Computed point mutations in a nanobody against the ribonuclease VapC from Microcella

The surface covered by the nanobody on VapC is a mostly greasy patch with polar edges. Its centre is formed by the target's helical residues L12, A17, V20, A24 and L27, with W33 from a neighbouring strand beside them. Around this lie loop residues such as P31 and L71, the helical Q67, and a number of charged side chains. VapC proteins are best known as the toxin half of bacterial toxin–antitoxin pairs.

Target sequence: MIVVDASVLVALVSGSAEEVGRAAAALEEEPHWVVPEHTMIECVSAMRSMTLRGAMRTGRLADDVQQLVDLHLDVWPTEPLLGRVIALMQNVSAFDAAYLALAEELSAPFVTLDRRLASVPGIRCTVRVPGADDLSPSPRR

Starting nanobody sequence: QVQLVESGGGLVQAGGSLRLSCAASGFTVDDYNIYWYRQAPGKEREWVAAIEDYDGETEYADSVKGRFTISRDNAKNTVYLQMNSLKPEDTAVYYCYVRISRVYWGQGTQVTVSA

Computed backbone of the complex, before any changes:
């Protein structure tokens, strides 16, 4: 199982062919996609923002939202995670903290397009980001 | 069970041609958008070509336009990538891809273009 960020889902459904490829490569062949409760609305909000800035055709929104529904995501309650969310919020948004807390609870990788989430202090989960070779840290001396 | 199997890769001289095949099972190739991607060592997987579901409209990355052609044979449930005028920068593992409710990649087929 993997915890999947809204940014990955939006790229997969509504992204350019390049964005689709990056998102899909990070998902690998894992069939069990888990998300916190807020994820569907977060995706819809991001898709709306894409139409407003011309990154997505206006006529696609309803069809793309239906594709999100057809993913049949495994949605987990956020309330049990709120203590950990509050602890993580010092370094990330509450939305991002919910994904990290869920990934920690499930001992599952968190898949995101946001490279900054891989280096959040004190996280207890593996963070997977597309283009791992591009994200390889320089050797420290 | 959804499966994609690429074949037709190999070693070819610059200026040569190859035809890649993506044999599909568990779904019908004209029901979904099918994509070709490629990945060179140390690089991100990049889009090459796409064929749309019902009407079969095709799209290409700028780097391959006029050299590569994506097509499908619905009777064989197979998608093809005809690669002409190959260059050393086309050297990569080539993957076919579909999304139904989940993402599916083939295992990849290696294409090596020698100078």
């Amino acid at each position: 199982m993997i915890v999947v960020d809204a940014s990955v889902l939006v790229a997969l459904v509504s992204g350019s062919a390049e964005e689709v490829g990056r998102a899909a490569a990070a998902l690998e062949e894992e069939p069990h996609w888990v998300v916190p409760e807020h994820t569907m609305i977060e995706c819809v909000s991001a898709m709306r923002s894409m139409t407003l800035r011309g990154a997505m055709r206006t006529g696609r929104l309803a069809d793309d939202v239906q594709q999100l529904v057809d993913l049949h995501l495994d949605v987990w309650p956020t309330e049990p995670l709120l203590g950990r969310v509050i602890a993580l919020m010092q370094n990330v948004s509450a939305f991002d903290a919910a994904y990290l807390a869920l990934a920690e609870e499930l001992s599952a990788p968190f898949v995101t397009l946001d490279r900054r989430l891989a280096s959040v202090p004190g996280i207890r989960c593996t963070v997977r980001v597309p283009g791992a070779d591009d994200l390889s840290p320089s050797p420290r001396r | 069970q959804v499966q994609l199997v690429e074949s037709g890769g190999g070693l070819v001289q610059a200026g040569g041609s190859l035809r890649l095949s993506c044999a599909a099972s568990g779904f019908t190739v004209d029901d979904y958008n099918i994509y070709w991607y490629r990945q060179a060592p140390g690089k991100e997987r990049e889009w090459v070509a796409a064929i749309e579901d019902y009407d079969g409209e095709t799209e290409y990355a700028d780097s391959v336009k006029g050299r590569f052609t994506i097509s499908r044979d619905n009777a064989k449930n197979t998608v093809y990538l005809q690669m002409n005028s190959l260059k050393p920068e086309d050297t990569a593992v080539y993957y076919c891809y579909v999304r139904i409710s989940r993402v599916y990649w083939g295992q990849g087929t290696q294409v090596t273009v020698s100078a």

Residues are numbered sequentially along each chain, not by an antibody scheme. All structures and outcomes described here were computed; none was measured in the laboratory.

In the starting model, the third binding loop (CDR3) supplied much of the contact. The binder's V103 sat among the target's L12, A24, L27 and W33, and its Y97 lay against V20 and A24. R99 packed on L12 and hydrogen-bonded to Q67, while R102 reached the backbone of P31 and L71 and packed on P31 and W33. Outside CDR3, the binder's Y35, Y37 and W47 gathered around A17, and W105 packed on A24 and A25. E44 formed a salt bridge with the target's R22 but also lay near D134, which carries the same charge. This design was the first template; each mutant was compared with the best design so far.

The first mutant carried S101N in CDR3. It came out ahead in the prediction and became the template. S101 had sat at the edge of the interface, only loosely near the target's W33, D70 and L71, and N101 remained just as peripheral, close to D70 and L71. The larger polar side chain may suit this partly charged edge better, but the contacts alone do not account for the gain.

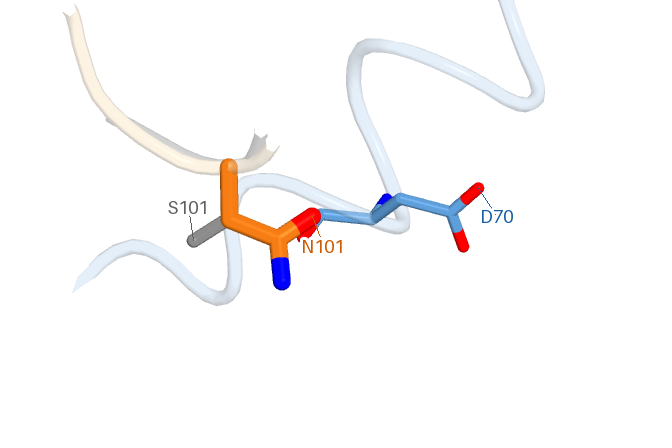
Close-up of S101N, with the old side chain in gray, the new one in orange and the target's D70 in blue. Dashes in these pictures mark polar contacts in a single prediction; the description keeps to bonds found in a majority of the models.

Next came R102N, also in CDR3. The mutant came out far behind in the prediction, and the template stayed as it was. R102 had used its side chain to hydrogen-bond to the backbone of the target's P31 and L71 while packing on P31 and W33. N102 could not be placed reliably in the model. Asparagine is polar but much shorter, so it probably could not replace the arginine's reach in this template.

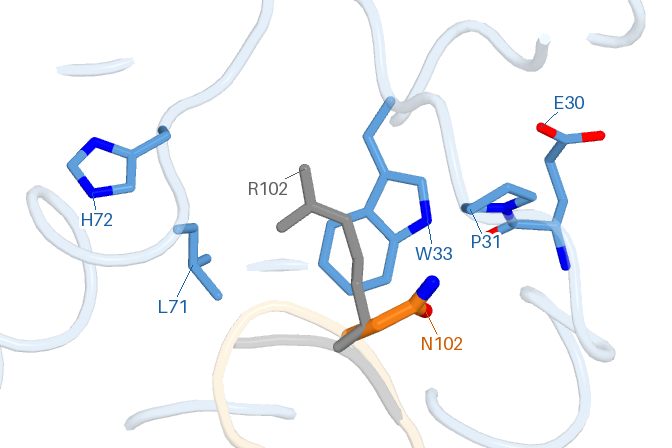
Close-up of R102N, with the target's E30, P31, W33, L71 and H72 drawn.

Y97M replaced an aromatic CDR3 residue with a flexible, greasy one. In the prediction it came out level with the template, which was kept. Y97 had packed on the target's V20 and A24; M97 held on to A24 only, while the binder's Y35 picked up V20. R99 also gained a hydrogen bond to the backbone of L12, and V103 lost its packing on L27. Both side chains can cover a greasy surface, which may be why the exchange was nearly neutral.

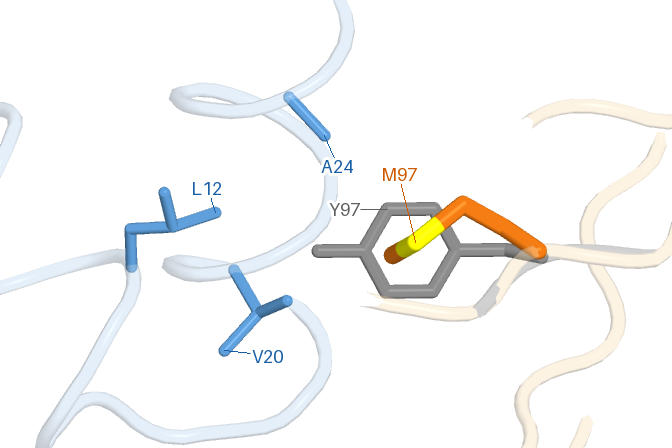
Close-up of Y97M, with the target's L12, V20 and A24 drawn.

The double mutant R99Y + R102L removed both CDR3 arginines, and it finished far behind the template, which therefore stood. R99 had packed on the target's L12 and V13 and hydrogen-bonded to Q67; R102 had held the backbone of P31 and L71 and packed on P31 and W33. Neither Y99 nor L102 settled into a dependable position. Leucine has no polar group to replace the arginine's hydrogen bonds, but because the mutations were made together, the loss cannot be assigned to either one.

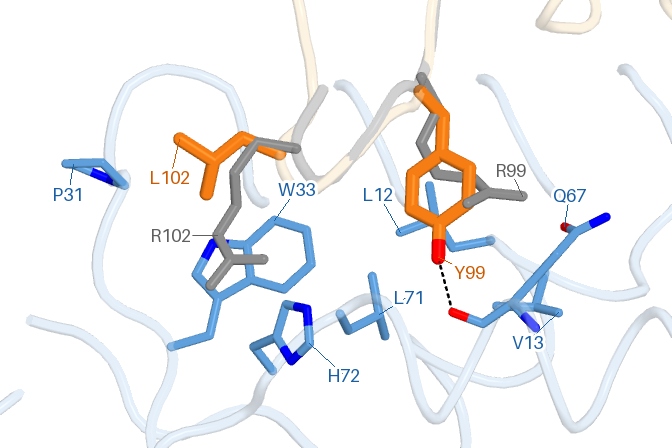
Close-up of R99Y + R102L, with the target's L12, V13, P31, W33, Q67, L71 and H72 drawn.

V103W put the largest natural side chain at the centre of the CDR3 contact. This mutant, too, came out far behind, leaving the template unchanged. V103 had packed against the target's L12, A24, L27 and W33, whereas W103 had no reliable placement. Tryptophan is just as willing to sit among greasy residues, so its size is the likelier problem.

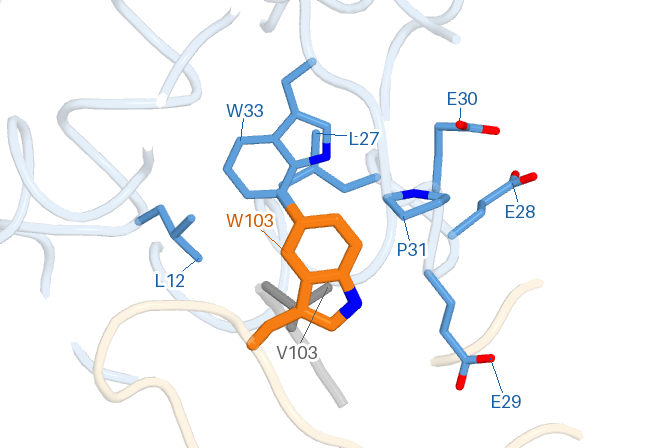
Close-up of V103W, with the target's L12, L27, E28, E29, E30, P31 and W33 drawn.

With R99L, the arginine at position 99 was replaced alone. The mutant came out ahead in the prediction and became the new template. R99 had packed on the target's L12 and V13 and bonded to Q67 through its side chain. L99 kept the packing, extended it to Q67, and made a hydrogen bond to Q67 through its own backbone. Elsewhere, the binder's E44 lost its packing on G131 and V103 lost L27. A greasy, uncharged side chain probably suits L12 and V13 better than a charged one.

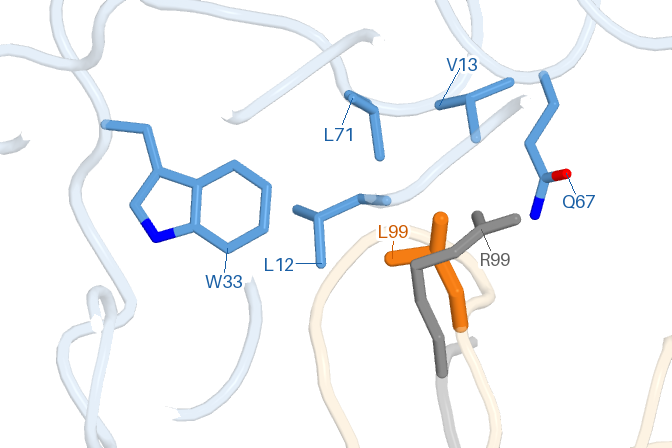
Close-up of R99L, with the target's L12, V13, W33, Q67 and L71 drawn.

E52Y changed a residue in the second binding loop (CDR2). It also came out ahead and was carried forward as the template. E52 had been only loosely near the target's R57, and Y52 made no lasting contact with the target in this model. The contacts therefore do not explain the improvement, particularly as an acidic residue near an arginine would ordinarily seem favourable.

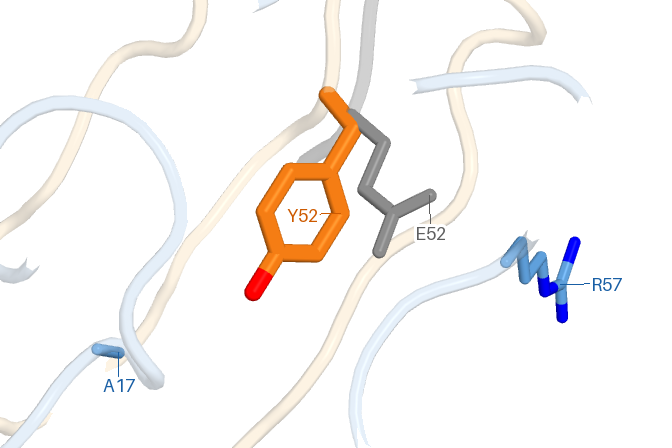
Close-up of E52Y, with the target's A17 and R57 drawn.

N101V returned to the edge position next to the target's D70. It fell behind in the prediction, so N101 stayed in the template. Both N101 and V101 lay loosely near W33, D70 and L71, so the neighbours were unchanged while the chemistry was not. Valine offers nothing polar to a charged neighbour or to water, a plausible reason for the drop.

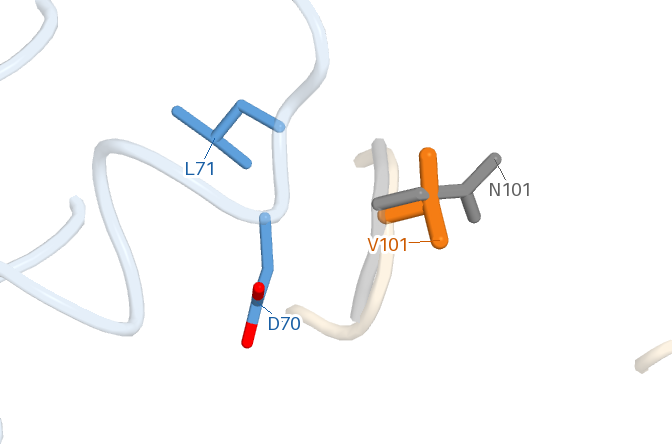
Close-up of N101V, with the target's D70 and L71 drawn.

I100L exchanged two greasy side chains of equal size but different shape. The result was level with the template, which was retained. I100 had only grazed the target's L71, whereas L100 made a hydrogen bond to Q67 through its backbone. The extra bond brought no predicted advantage, and the contacts do not say why.

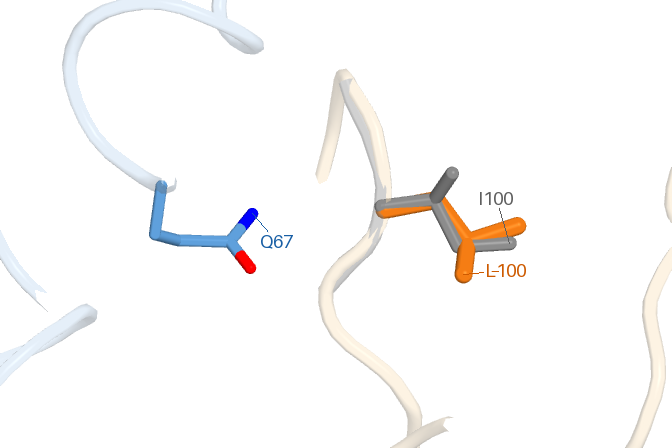
Close-up of I100L, with the target's Q67 drawn.

L99F tested an aromatic ring at the position where leucine had been adopted. The mutant came out behind, and the template kept L99. The leucine had packed on the target's L12, V13 and Q67; the phenylalanine touched all three and added W33 and L71. More contact did not mean a better prediction here. The bulkier, stiffer ring may fit less comfortably, though the contacts do not show this directly.

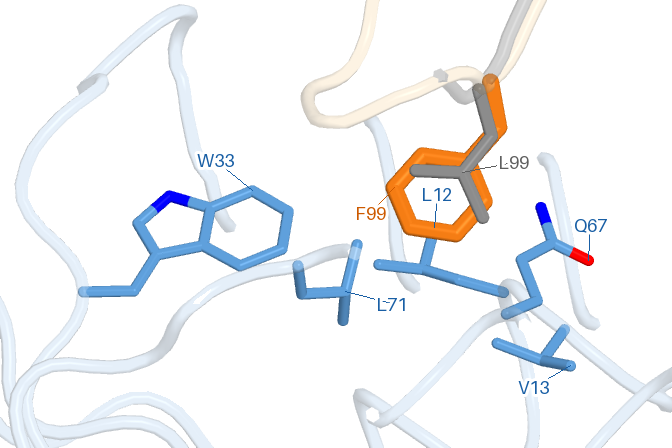
Close-up of L99F, with the target's L12, V13, W33, Q67 and L71 drawn.

D53A + I100V trimmed one side chain in CDR2 and another in CDR3. Together they came out level, and the template did not change. D53 had been loosely near the target's R60, and A53 had no lasting contact; position 100 stayed close to L71 with either residue. Little contact was at stake, which fits the small effect, although opposing contributions from the two mutations cannot be excluded.

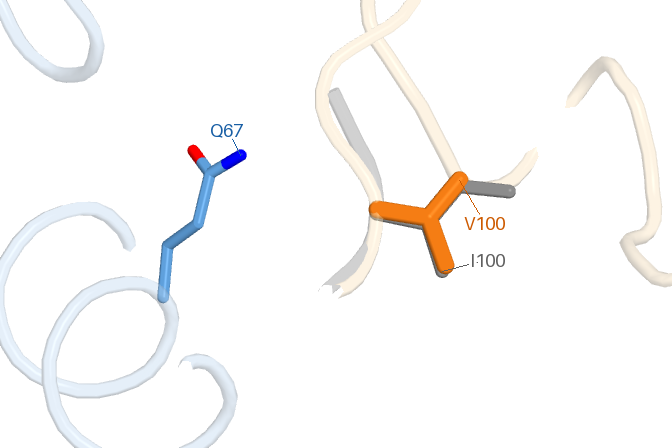
Close-up of I100V, from the mutant D53A + I100V, with the target's Q67 drawn.

I34M + R102N combined a CDR1 change with a second appearance of asparagine at position 102. This mutant came out ahead in the prediction and became the template. Neither I34 nor M34 contacted the target. R102 had bonded to the backbone of P31 and L71 and packed on P31 and W33; N102 kept the bond to P31's backbone and the packing on W33. Meanwhile, the binder's N101 now packed on the target's H72 and paired with it backbone to backbone, and Y52 packed on R57. R102N had failed badly by itself in an earlier template, which lacked L99 and Y52 as well as M34. Which of these differences made asparagine acceptable is not resolved.

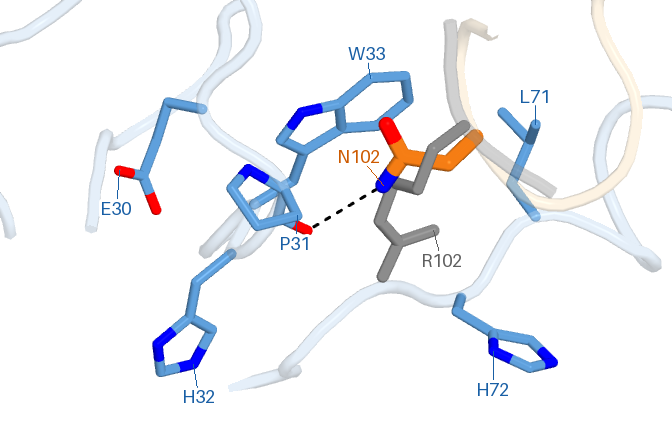
Close-up of R102N, from the mutant I34M + R102N, with the target's E30, P31, H32, W33, L71 and H72 drawn.

N101H placed a ring at the position now facing the target's H72. It came out level, and N101 was kept. N101 had bonded to H72 through both backbone and side chain while packing on it; H101 retained the backbone pairing and the packing but not the side-chain bond. Histidine is also polar, and its ring can stack, which may have made up for the lost bond.

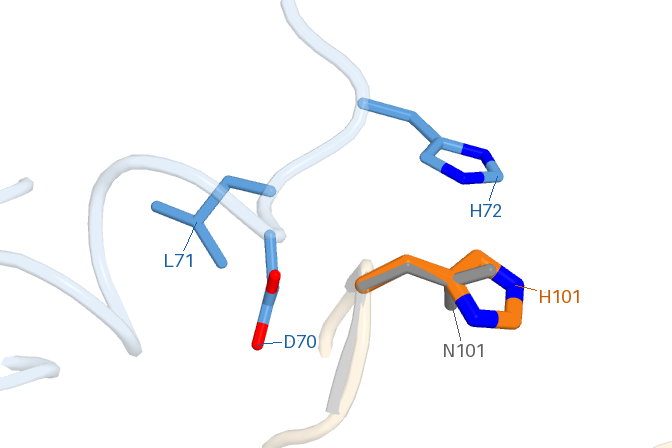
Close-up of N101H, with the target's D70, L71 and H72 drawn.

Y35F removed a single hydroxyl group in CDR1. The mutant was level with the template, which was left alone. Both Y35 and F35 packed on the target's A17 and V20, while the binder's Y97 lost its packing on A24. The aromatic ring probably does most of the work at position 35, since the hydroxyl made no recorded bond to the target.

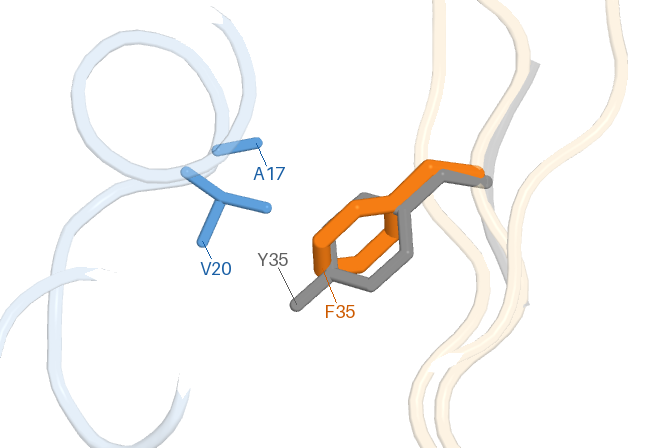
Close-up of Y35F, with the target's A17 and V20 drawn.

Y54P + I100P introduced prolines into CDR2 and CDR3. The pair came out behind, so neither was carried forward. Y54 had hydrogen-bonded to the target's R57 and packed on R57 and R60, all of which vanished with P54. At position 100, the backbone bond to Q67 survived the change, and L99 gained a similar bond while losing its packing on Q67. The missing tyrosine contacts are the most visible loss, but the two mutations were not separated.

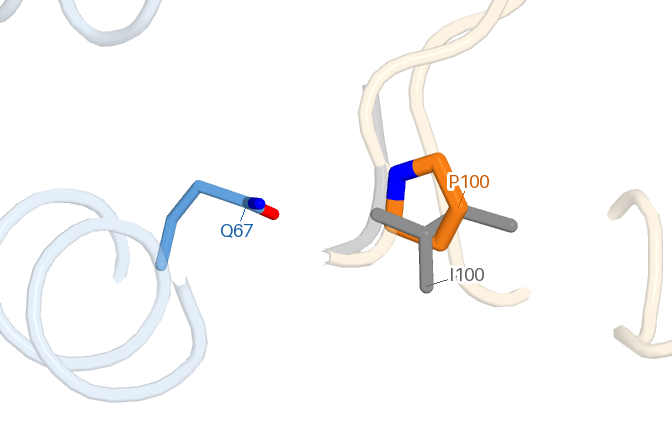
Close-up of I100P, from the mutant Y54P + I100P, with the target's Q67 drawn.

N33Y added an aromatic side chain in CDR1. It too came out behind, and the template stood. N33 had made no lasting contact, whereas Y33 bonded to and packed on the target's R60. The binder's R45 also formed a salt bridge with E28, and W105 packed on E28, but Y52 lost its packing on R57. The new contacts may have come at the cost of that neighbouring arrangement; the contact changes alone do not settle the matter.

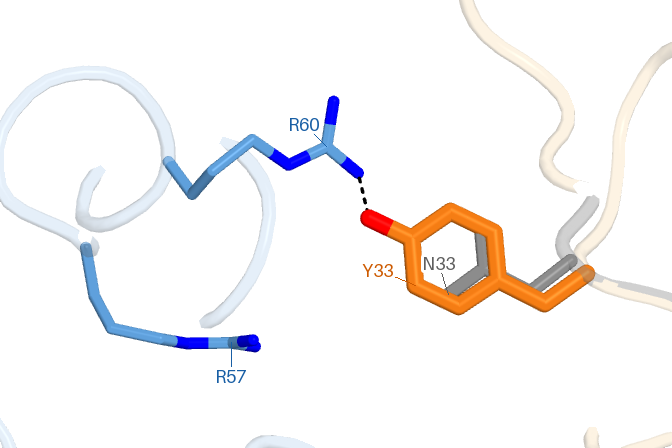
Close-up of N33Y, with the target's R57 and R60 drawn.

The overall best was thus the I34M + R102N mutant, which differs from the starting design by I34M, E52Y, R99L, S101N and R102N. It came out far ahead of the start in the prediction, with a confidently modelled interface.

Final nanobody sequence: QVQLVESGGGLVQAGGSLRLSCAASGFTVDDYNMYWYRQAPGKEREWVAAIYDYDGETEYADSVKGRFTISRDNAKNTVYLQMNSLKPEDTAVYYCYVLINNVYWGQGTQVTVSA

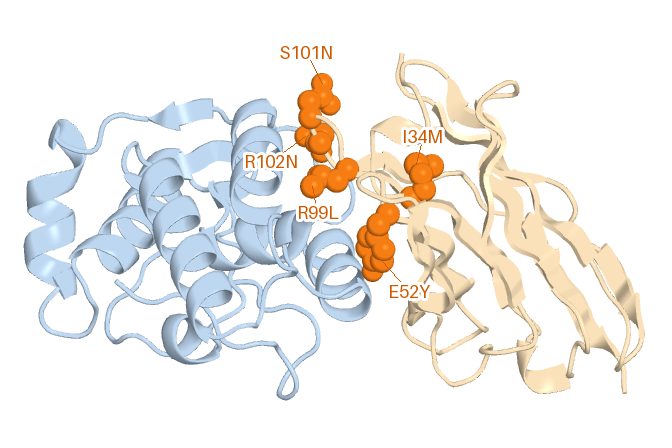
The whole final complex, with the target in pale blue, the binder in pale orange, and the side chains that differ from the start shown as orange spheres.

The predictions favor a binder that fills the greasy centre of this target with side chains of moderate size. Position 103 carries valine against L12, A24 and W33, and tryptophan there was strongly disfavored. Position 99 does best with leucine over L12 and V13: arginine and phenylalanine both ranked lower, and tyrosine failed in a pair. Positions 35 and 97 need greasy coverage of A17, V20 and A24, but not one exact residue, as phenylalanine and methionine respectively were tolerated.

At the edges, polar character matters more. Position 101, beside D70 and H72, favors asparagine, accepts histidine, and did worse with serine or valine. Position 102 needs a side chain able to bond to the backbone of P31; arginine and asparagine can each serve, but asparagine depends on the surrounding design. In CDR2, Y52 and Y54 lie against R57 and R60. Tyrosine is favored at 52, and replacing it at 54 looks risky, though that rests on a paired mutation. Position 100 tolerates leucine, and valine in a pair, so its side chain seems to matter little. The main things to avoid are oversized rings at the centre, purely greasy side chains at position 101, and the assumption that more contacts mean stronger predicted binding.